Target, the death domain-containing protein CRADD isoform X2 from Dasyatidae (possibly a single domain of it): MEPKQRRILRRLRLELADQLRVEQLVQYLYQERVVSQNFLEELEAEPVSVRRTLKLLDYLPGRGPRAFAAFIESLRDEFPWLCRRLEEEERAEDEPEPPEDGLLWLTYKTRL

Starting binder, a 112-residue nanobody (VHH): EVQLVESGGGLVQAGGSLRLSCVASGIISDNYTLAWYRQPPGNERDWVATIFRGTISYADSVKGRFTVSRDNAKNTLYLQMNSLEPEDTATYYCWDNSNRIWGQGTLVTVSS

Here is the predicted structure of the unmutated complex.
Amino acid sequence: MEPKQRRILRRLRLELADQLRVEQLVQYLYQERVVSQNFLEELEAEPVSVRRTLKLLDYLPGRGPRAFAAFIESLRDEFPWLCRRLEEEERAEDEPEPPEDGLLWLTYKTRL
Amino acid sequence: EVQLVESGGGLVQAGGSLRLSCVASGIISDNYTLAWYRQPPGNERDWVATIFRGTISYADSVKGRFTVSRDNAKNTLYLQMNSLEPEDTATYYCWDNSNRIWGQGTLVTVSS
């Protein structure tokens, strides 16, 4: 998983933990080979929904270069607003930061 | 146990406005993720907008025309719909993501 994608998961961690039901996601992620059978068994052993979500968020970074895209796709049907939010955050990470020059910075801000 | 009841639907001419209400029989708070969906005749339910704490997200098709708000003291979610188009014709549903409960829907018909 790319550094920008790890930053997004960290930044949105509580927002995701408070809104997700990972049981809606894990069969797609298993089909895409992002989560293992052993990981599914670990999730079933955790009764608290927020903790199941946090376990998934901690697991995803180690699951290869396609894990983030698969995670986004797993959200599309049941959590379209989170799918959109993650896509927006990834797009925002790709944009250059404003210039450090204070004058250019003011001009940049006022054009929005 | 928790029930959601939508109201405010009706017939309106293109360019018009309507305000939909969704009253919950139980407590809704800023920690609850609440959403509006719509189902056009003969089509699947489409996501419209979601509110979670201070964050509101809109589908691209309604952004700038629709506004979501909530009144926690009244256990009510609102959808203000402006600049209505015939393509906005649908049954509008309230969704409580936290309790995973649908409302019964309210029909909106936009005539050209």

The target site comprised the helical residues Leu14, Glu15, Asp18, Gln19, Gln24, Glu78, Pro80, Trp81, Leu82, Arg84 and Arg85, and the loop residues Arg21 and Phe79. The nanobody approached it with all three CDRs and part of its framework. Residues are numbered sequentially along each chain, not by an antibody scheme.

No binding measurements were used; every structure and effect described here is a prediction. Each mutant was made from and compared with the baseline, the best design up to that point.

## Mutant 1: T33I and F52K

Combining T33I in CDR1 with F52K in CDR2 made the modelled interface deteriorate sharply. In the starting binder, Thr33 hydrogen-bonded to target Gln19 and packed against Gln19 and Trp81, while Phe52 lay against target Glu15, Asp18 and Gln19. The mutant could not be placed reliably on the target, so its contacts were unknown and neither mutation could be singled out.

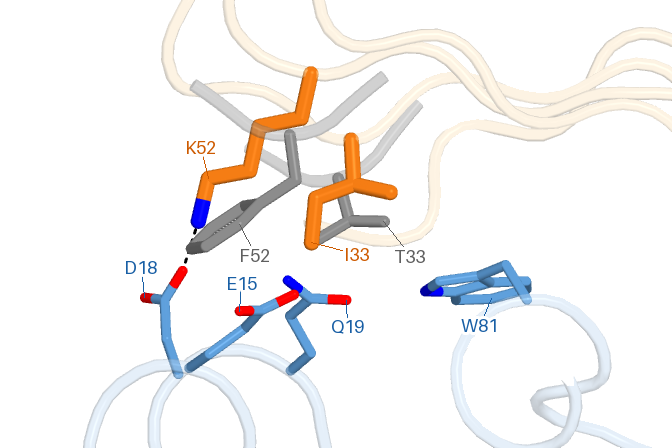
T33I and F52K near target Glu15, Asp18, Gln19 and Trp81, with old side chains in gray, new ones in orange and target residues in blue. Here and below, any dashes link polar atoms that lie close in one sampled model; the text goes by what most predictions agree on, which may be fewer bonds.

## Mutant 2: R53V

R53V in CDR2 was predicted to destabilize the complex greatly. Binder Arg53 had formed a salt bridge with target Asp18, whereas the short, uncharged valine made no persistent contact. Loss of the charge pair was the likely cause.

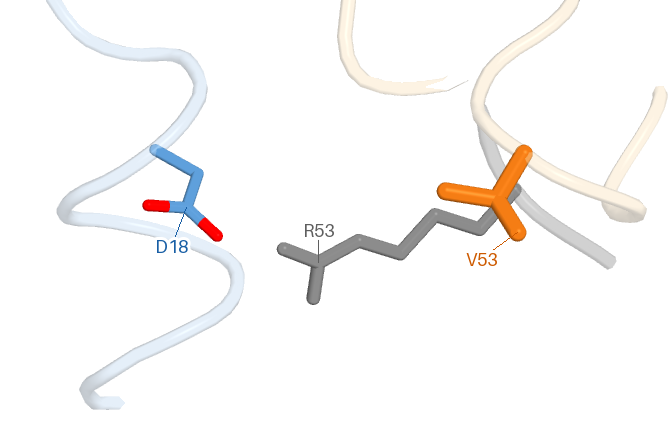
R53V beside target Asp18.

## Mutant 3: T33I

On its own, T33I was far inferior by the score. Isoleucine still packed against target Gln19 and Trp81 but had no hydroxyl to hydrogen-bond with Gln19. Binder Asn97 in CDR3 also lost its hydrogen bond to the Gln19 backbone, suggesting that the larger side chain disturbed neighbouring polar contacts.

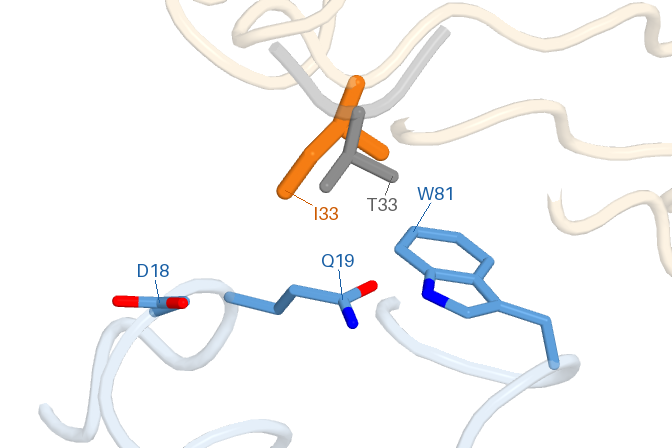
T33I with target Asp18, Gln19 and Trp81.

## Mutant 4: S57R

The modelled interface deteriorated markedly with S57R in CDR2. Binder Ser57 had only grazed target Trp81. Arginine reached a salt bridge with target Glu88 but also lay against Arg85, and repulsion between the two positive charges may have outweighed the new pairing.

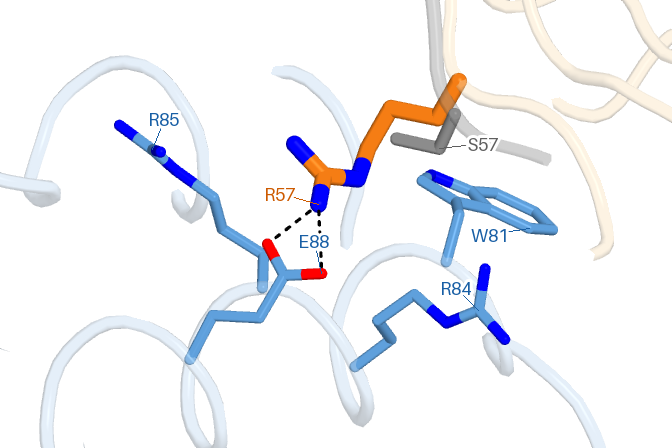
S57R among target Trp81, Arg84, Arg85 and Glu88.

## Mutant 5: S57Y

S57Y was predicted to stabilize the complex and became the baseline. Where serine had hardly reached the target, tyrosine hydrogen-bonded to Glu15 and Gln19 and packed against Glu15, Trp81 and Arg85. A neutral ring with a polar tip appeared well suited to this mixed surface, although binder Thr33 lost its packing against Gln19.

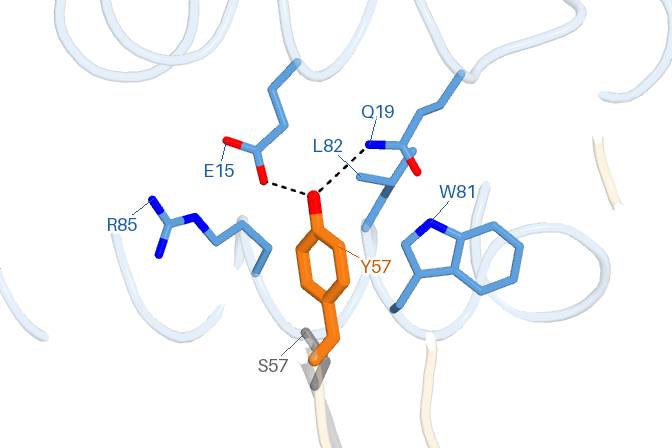
S57Y with target Glu15, Gln19, Trp81, Leu82 and Arg85.

## Mutant 6: T33H

With T33H, the design was much inferior by the score. Histidine packed against target Gln19 and Trp81 without reproducing the threonine's hydrogen bond to Gln19. Binder Tyr57 lost its hydrogen bond to Glu15 and its packing on Arg85, and Asn97 again lost its bond to the Gln19 backbone. Like isoleucine, histidine was probably too bulky here.

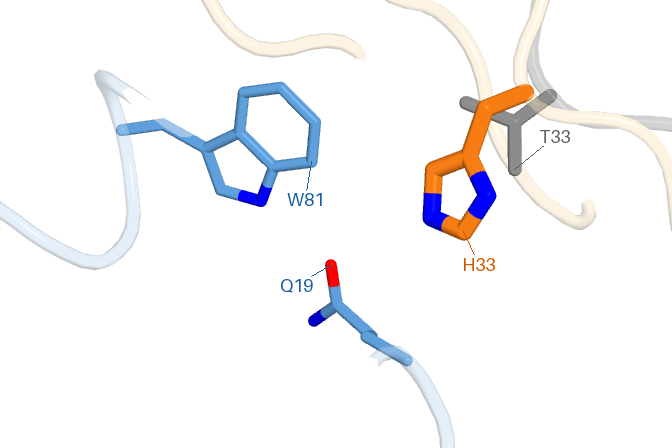
T33H near target Gln19 and Trp81, with the old binder superimposed on the new pose.

## Mutant 7: T50H and F52D

Together, the CDR2 mutations T50H and F52D were predicted to destabilize the complex severely. In the baseline, binder Thr50 packed against target Trp81, and Phe52 against Asp18 and Gln19. No dependable binding orientation emerged for the mutant. Histidine may have crowded Trp81, or aspartate may have been repelled by Glu15 and Asp18, but the effects could not be separated.

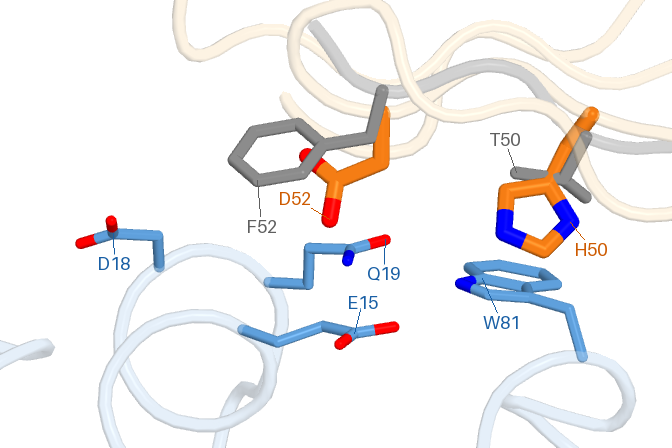
T50H and F52D, overlaid on the earlier design's pose, with target Glu15, Asp18, Gln19 and Trp81.

## Mutant 8: S98N

The modelled interface improved with S98N in CDR3, which was carried forward alongside Tyr57. Binder Ser98 had made a backbone hydrogen bond with target Arg21 in the starting design but had no stable contact in the current baseline. With asparagine the bond returned. Because it involved backbone, the benefit may have come from how the loop sat.

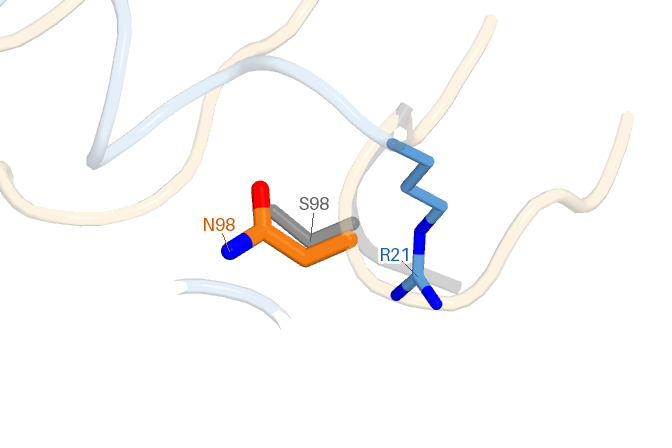
S98N beside target Arg21.

## Mutant 9: N99R

N99R in CDR3 left the modelled interface essentially unchanged and was not kept. Neither asparagine nor arginine made a lasting contact with the target, so the added charge apparently had no partner.

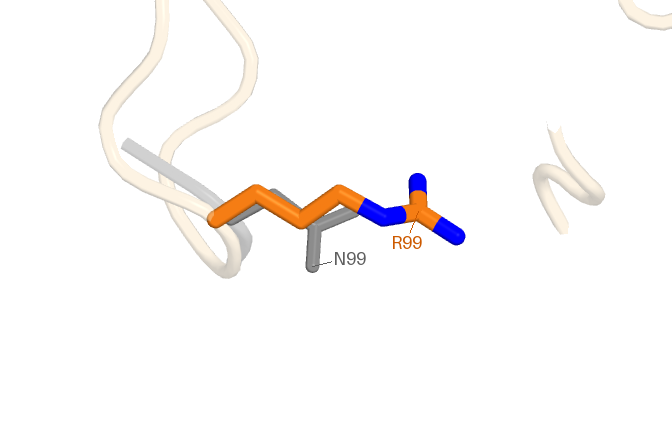
N99R, with no target residue close enough to be drawn.

## Mutant 10: G54S

By the score, G54S in CDR2 was about equal to the baseline, which stayed in place. Binder position 54 did not consistently touch the target as either glycine or serine, and the loop seemed to tolerate the small side chain.

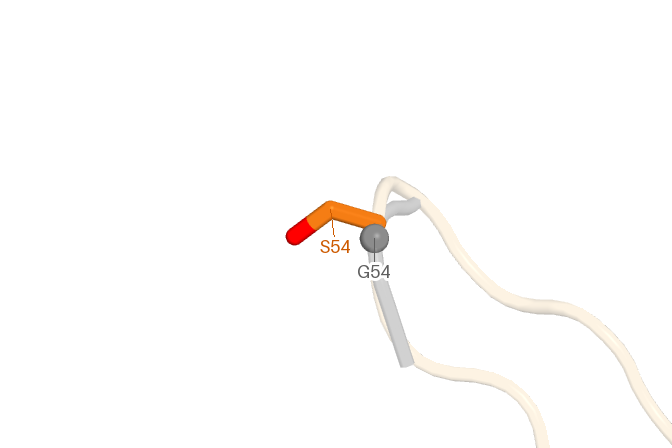
G54S, with no target residue near enough to be shown.

## Mutant 11: Y57R

A large deterioration of the modelled interface followed Y57R. Arginine retained packing against target Trp81 and Arg85 and formed a salt bridge with Glu88, but it lost the tyrosine's hydrogen bonds to Glu15 and Gln19 and its packing on Glu15. As in mutant 4, it brought a positive charge close to Arg85, which probably added to the cost.

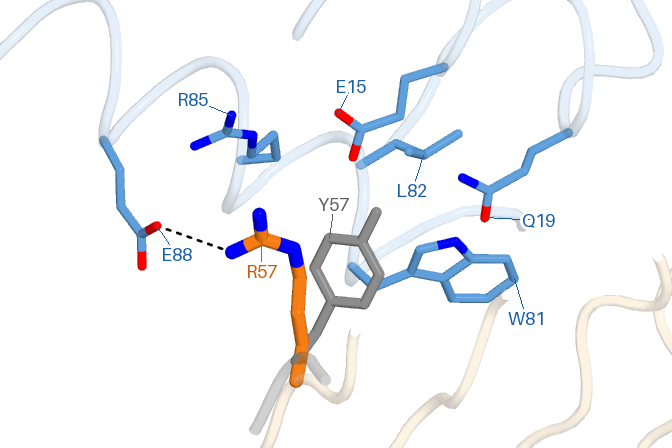
Y57R among target Glu15, Gln19, Trp81, Leu82, Arg85 and Glu88.

## Mutant 12: R53K

R53K had little effect on the predicted stability of the complex, and arginine was retained. Lysine preserved the salt bridge with target Asp18. Taken with the valine mutant, this suggested that binder position 53 needed a long, positively charged side chain, with either residue sufficient.

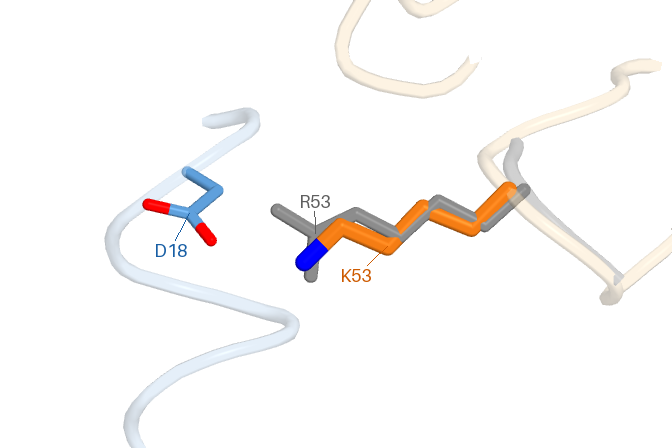
R53K beside target Asp18.

## Mutant 13: T50I and N98D

The mutant carrying T50I and N98D was far inferior by the score. In the baseline, binder Thr50 packed against target Trp81 and Asn98 made a backbone hydrogen bond with Arg21. The mutant's position on the target was too uncertain to show what became of these contacts, or which mutation was responsible.

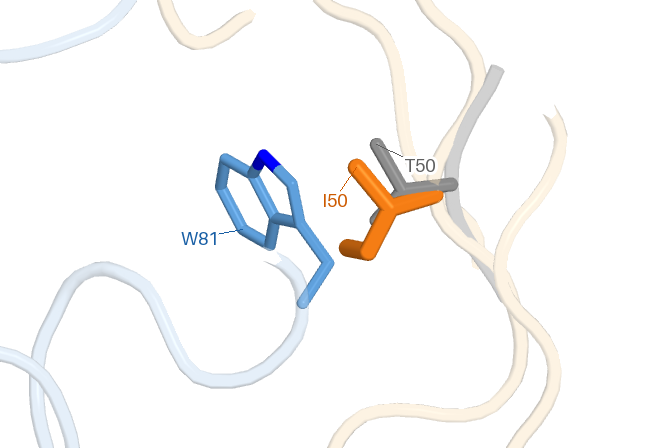
T50I near target Trp81, with the mutant overlaid on the earlier design's pose.

## Mutant 14: T50P

T50P was predicted to destabilize the complex substantially. Proline packed against target Trp81 as threonine had, and binder Tyr57 gained packing on Leu82. In CDR3, however, Asn97 lost its packing on Trp81 and Asn98 its backbone hydrogen bond with Arg21. Proline restricts the backbone and lacks an amide hydrogen, so it may have shifted how the binder sat.

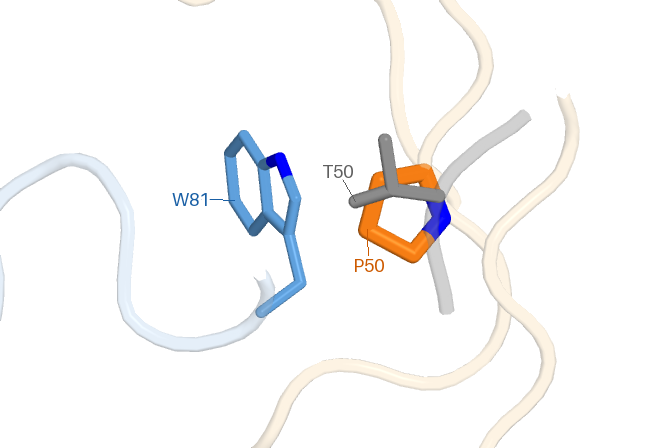
T50P against target Trp81.

## Mutant 15: Y57N and R100K

When Y57N was combined with R100K in CDR3, the modelled interface deteriorated greatly. Binder Asn57 only brushed target Trp81 and Arg85 and made neither of the tyrosine's hydrogen bonds. Lys100 lacked the arginine's salt bridge with target Glu78 and made only glancing contact with Gln24 and Phe79. Binder Asn98 also lost its bond with Arg21. Both positions gave up contacts, so the loss could not be assigned to one.

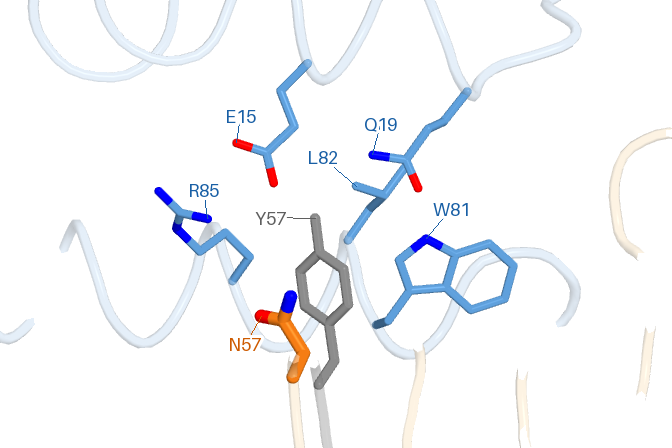
Y57N with target Glu15, Gln19, Trp81, Leu82 and Arg85.

## Mutant 16: F52Y and N98Q

F52Y with N98Q was neither clearly superior nor inferior by the score, and the pair was not adopted. Binder Tyr52 kept the phenylalanine's packing on target Asp18 and Gln19, extended it to Glu15 and hydrogen-bonded to Asp18. Gln98 preserved the backbone hydrogen bond with Arg21. The contacts did not explain why these additions brought no net gain.

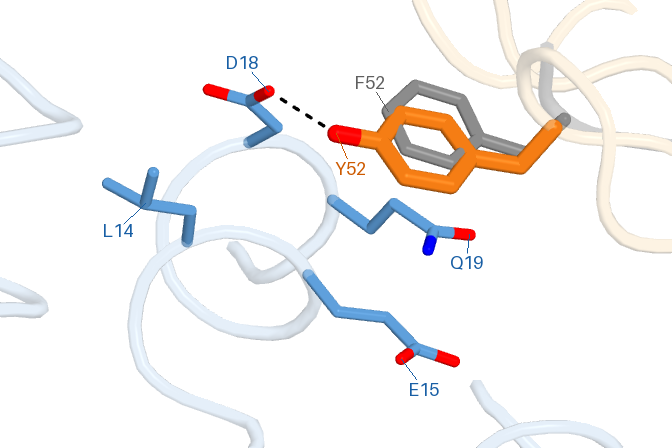
F52Y with target Leu14, Glu15, Asp18 and Gln19.

## Mutant 17: Y57H

Y57H was predicted to destabilize the complex strongly. Histidine still packed against target Trp81 and Arg85 but lost the packing on Glu15 and the hydrogen bonds to Glu15 and Gln19. A ring alone was apparently insufficient without the reach and hydroxyl of tyrosine.

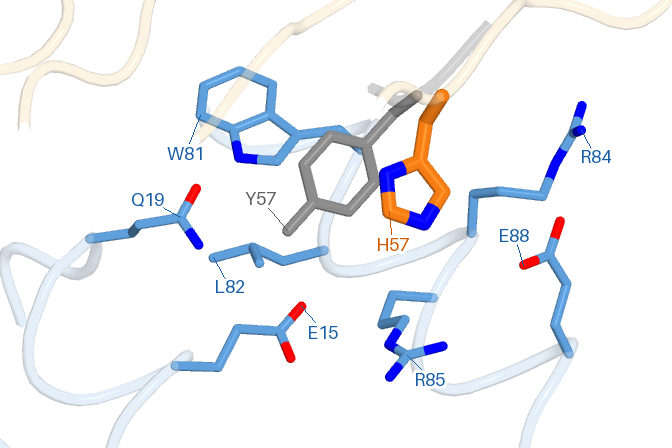
Y57H among target Glu15, Gln19, Trp81, Leu82, Arg84, Arg85 and Glu88.

## Mutant 18: F52W and G54S

F52W together with G54S improved the modelled interface, and both entered the baseline. Binder Phe52 had covered target Asp18 and Gln19, whereas the larger tryptophan also reached Leu14 and Glu15. Elsewhere, binder Arg100 gained packing on target Gln24. Ser54 made no sustained contact and had been neutral alone on the same baseline, so the broader ring was the likelier source of the gain, although F52W was not tested separately.

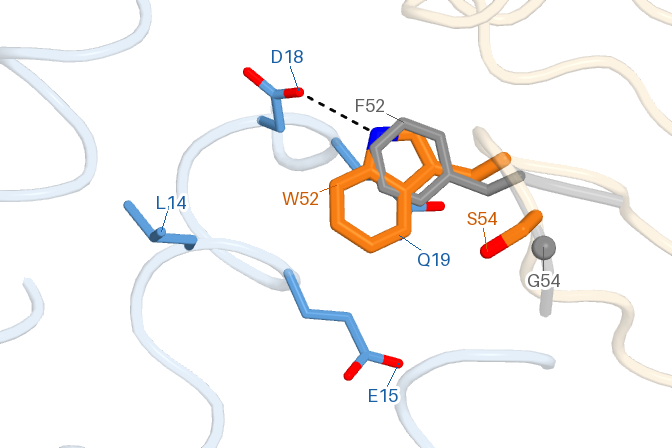
F52W and G54S with target Leu14, Glu15, Asp18 and Gln19.

## Mutant 19: Y58K

The predicted stability of the complex hardly changed with Y58K in CDR2, and the baseline stood. Binder Tyr58 was by then in only slight contact with target Arg84. The lysine mutant formed a backbone hydrogen bond with Arg84, as tyrosine had in the starting design, without evident benefit.

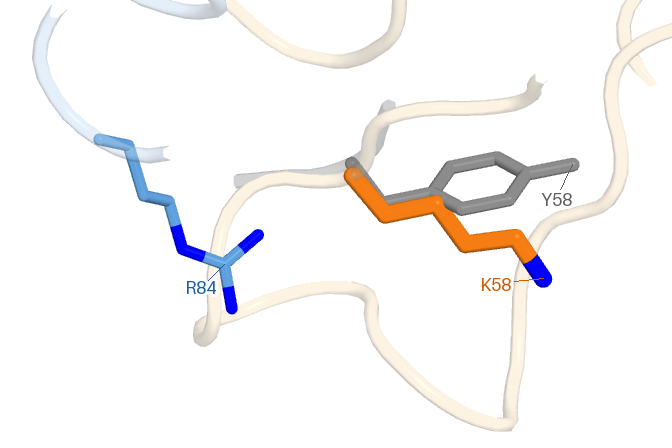
Y58K beside target Arg84.

## Final design and requirements of the site

The best design was mutant 18, which carried F52W, G54S, S57Y and S98N. It was far superior to the starting binder by the score, and its interface was predicted with confidence.

Final sequence: EVQLVESGGGLVQAGGSLRLSCVASGIISDNYTLAWYRQPPGNERDWVATIWRSTIYYADSVKGRFTVSRDNAKNTLYLQMNSLEPEDTATYYCWDNNNRIWGQGTLVTVSS

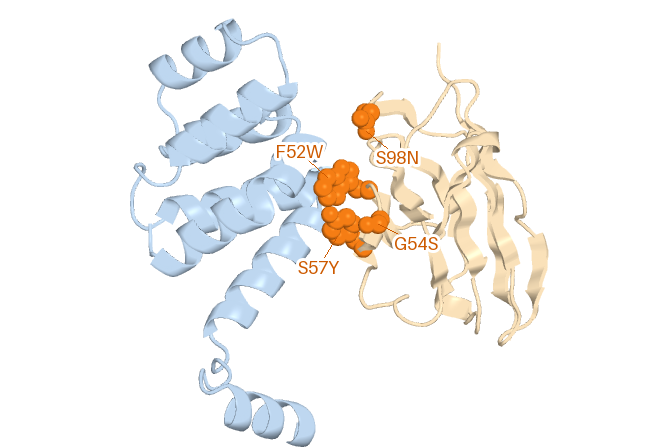
The final complex, with the target in pale blue, the binder in pale orange and side chains that differ from the start as orange spheres.

The predictions favored a binder that enclosed target Gln19 and Trp81 with aromatic and small polar side chains. Binder Tyr57 packed against Trp81 while hydrogen-bonding to Glu15 and Gln19, and Trp52 covered the helix face from Leu14 to Gln19. Threonine was preferred at positions 33 and 50, and Asn97 bonded to the Gln19 backbone while packing on Trp81. Framework Trp47, never varied, lay against target Pro80, Trp81 and Arg84.

Charge pairs flanked this core. The predictions favored arginine or lysine at binder position 53 opposite target Asp18. Binder Arg100 paired with Glu78 and Asp60 with Arg84, although neither was tested alone, and binder Lys63 remained near the like charge of Arg84. Asparagine was preferred to serine at position 98, though its bond with Arg21 was not among the final design's contacts. Positions 54, 58 and 99 tolerated the substitutions tried.

The predictions disfavored bulkier residues at position 33, proline at 50, loss of the positive charge at 53, and arginine or a shorter side chain in place of Tyr57. Charged residues at 52 and larger ones at 50 appeared only in double mutants that fared poorly, so the evidence against them was weaker.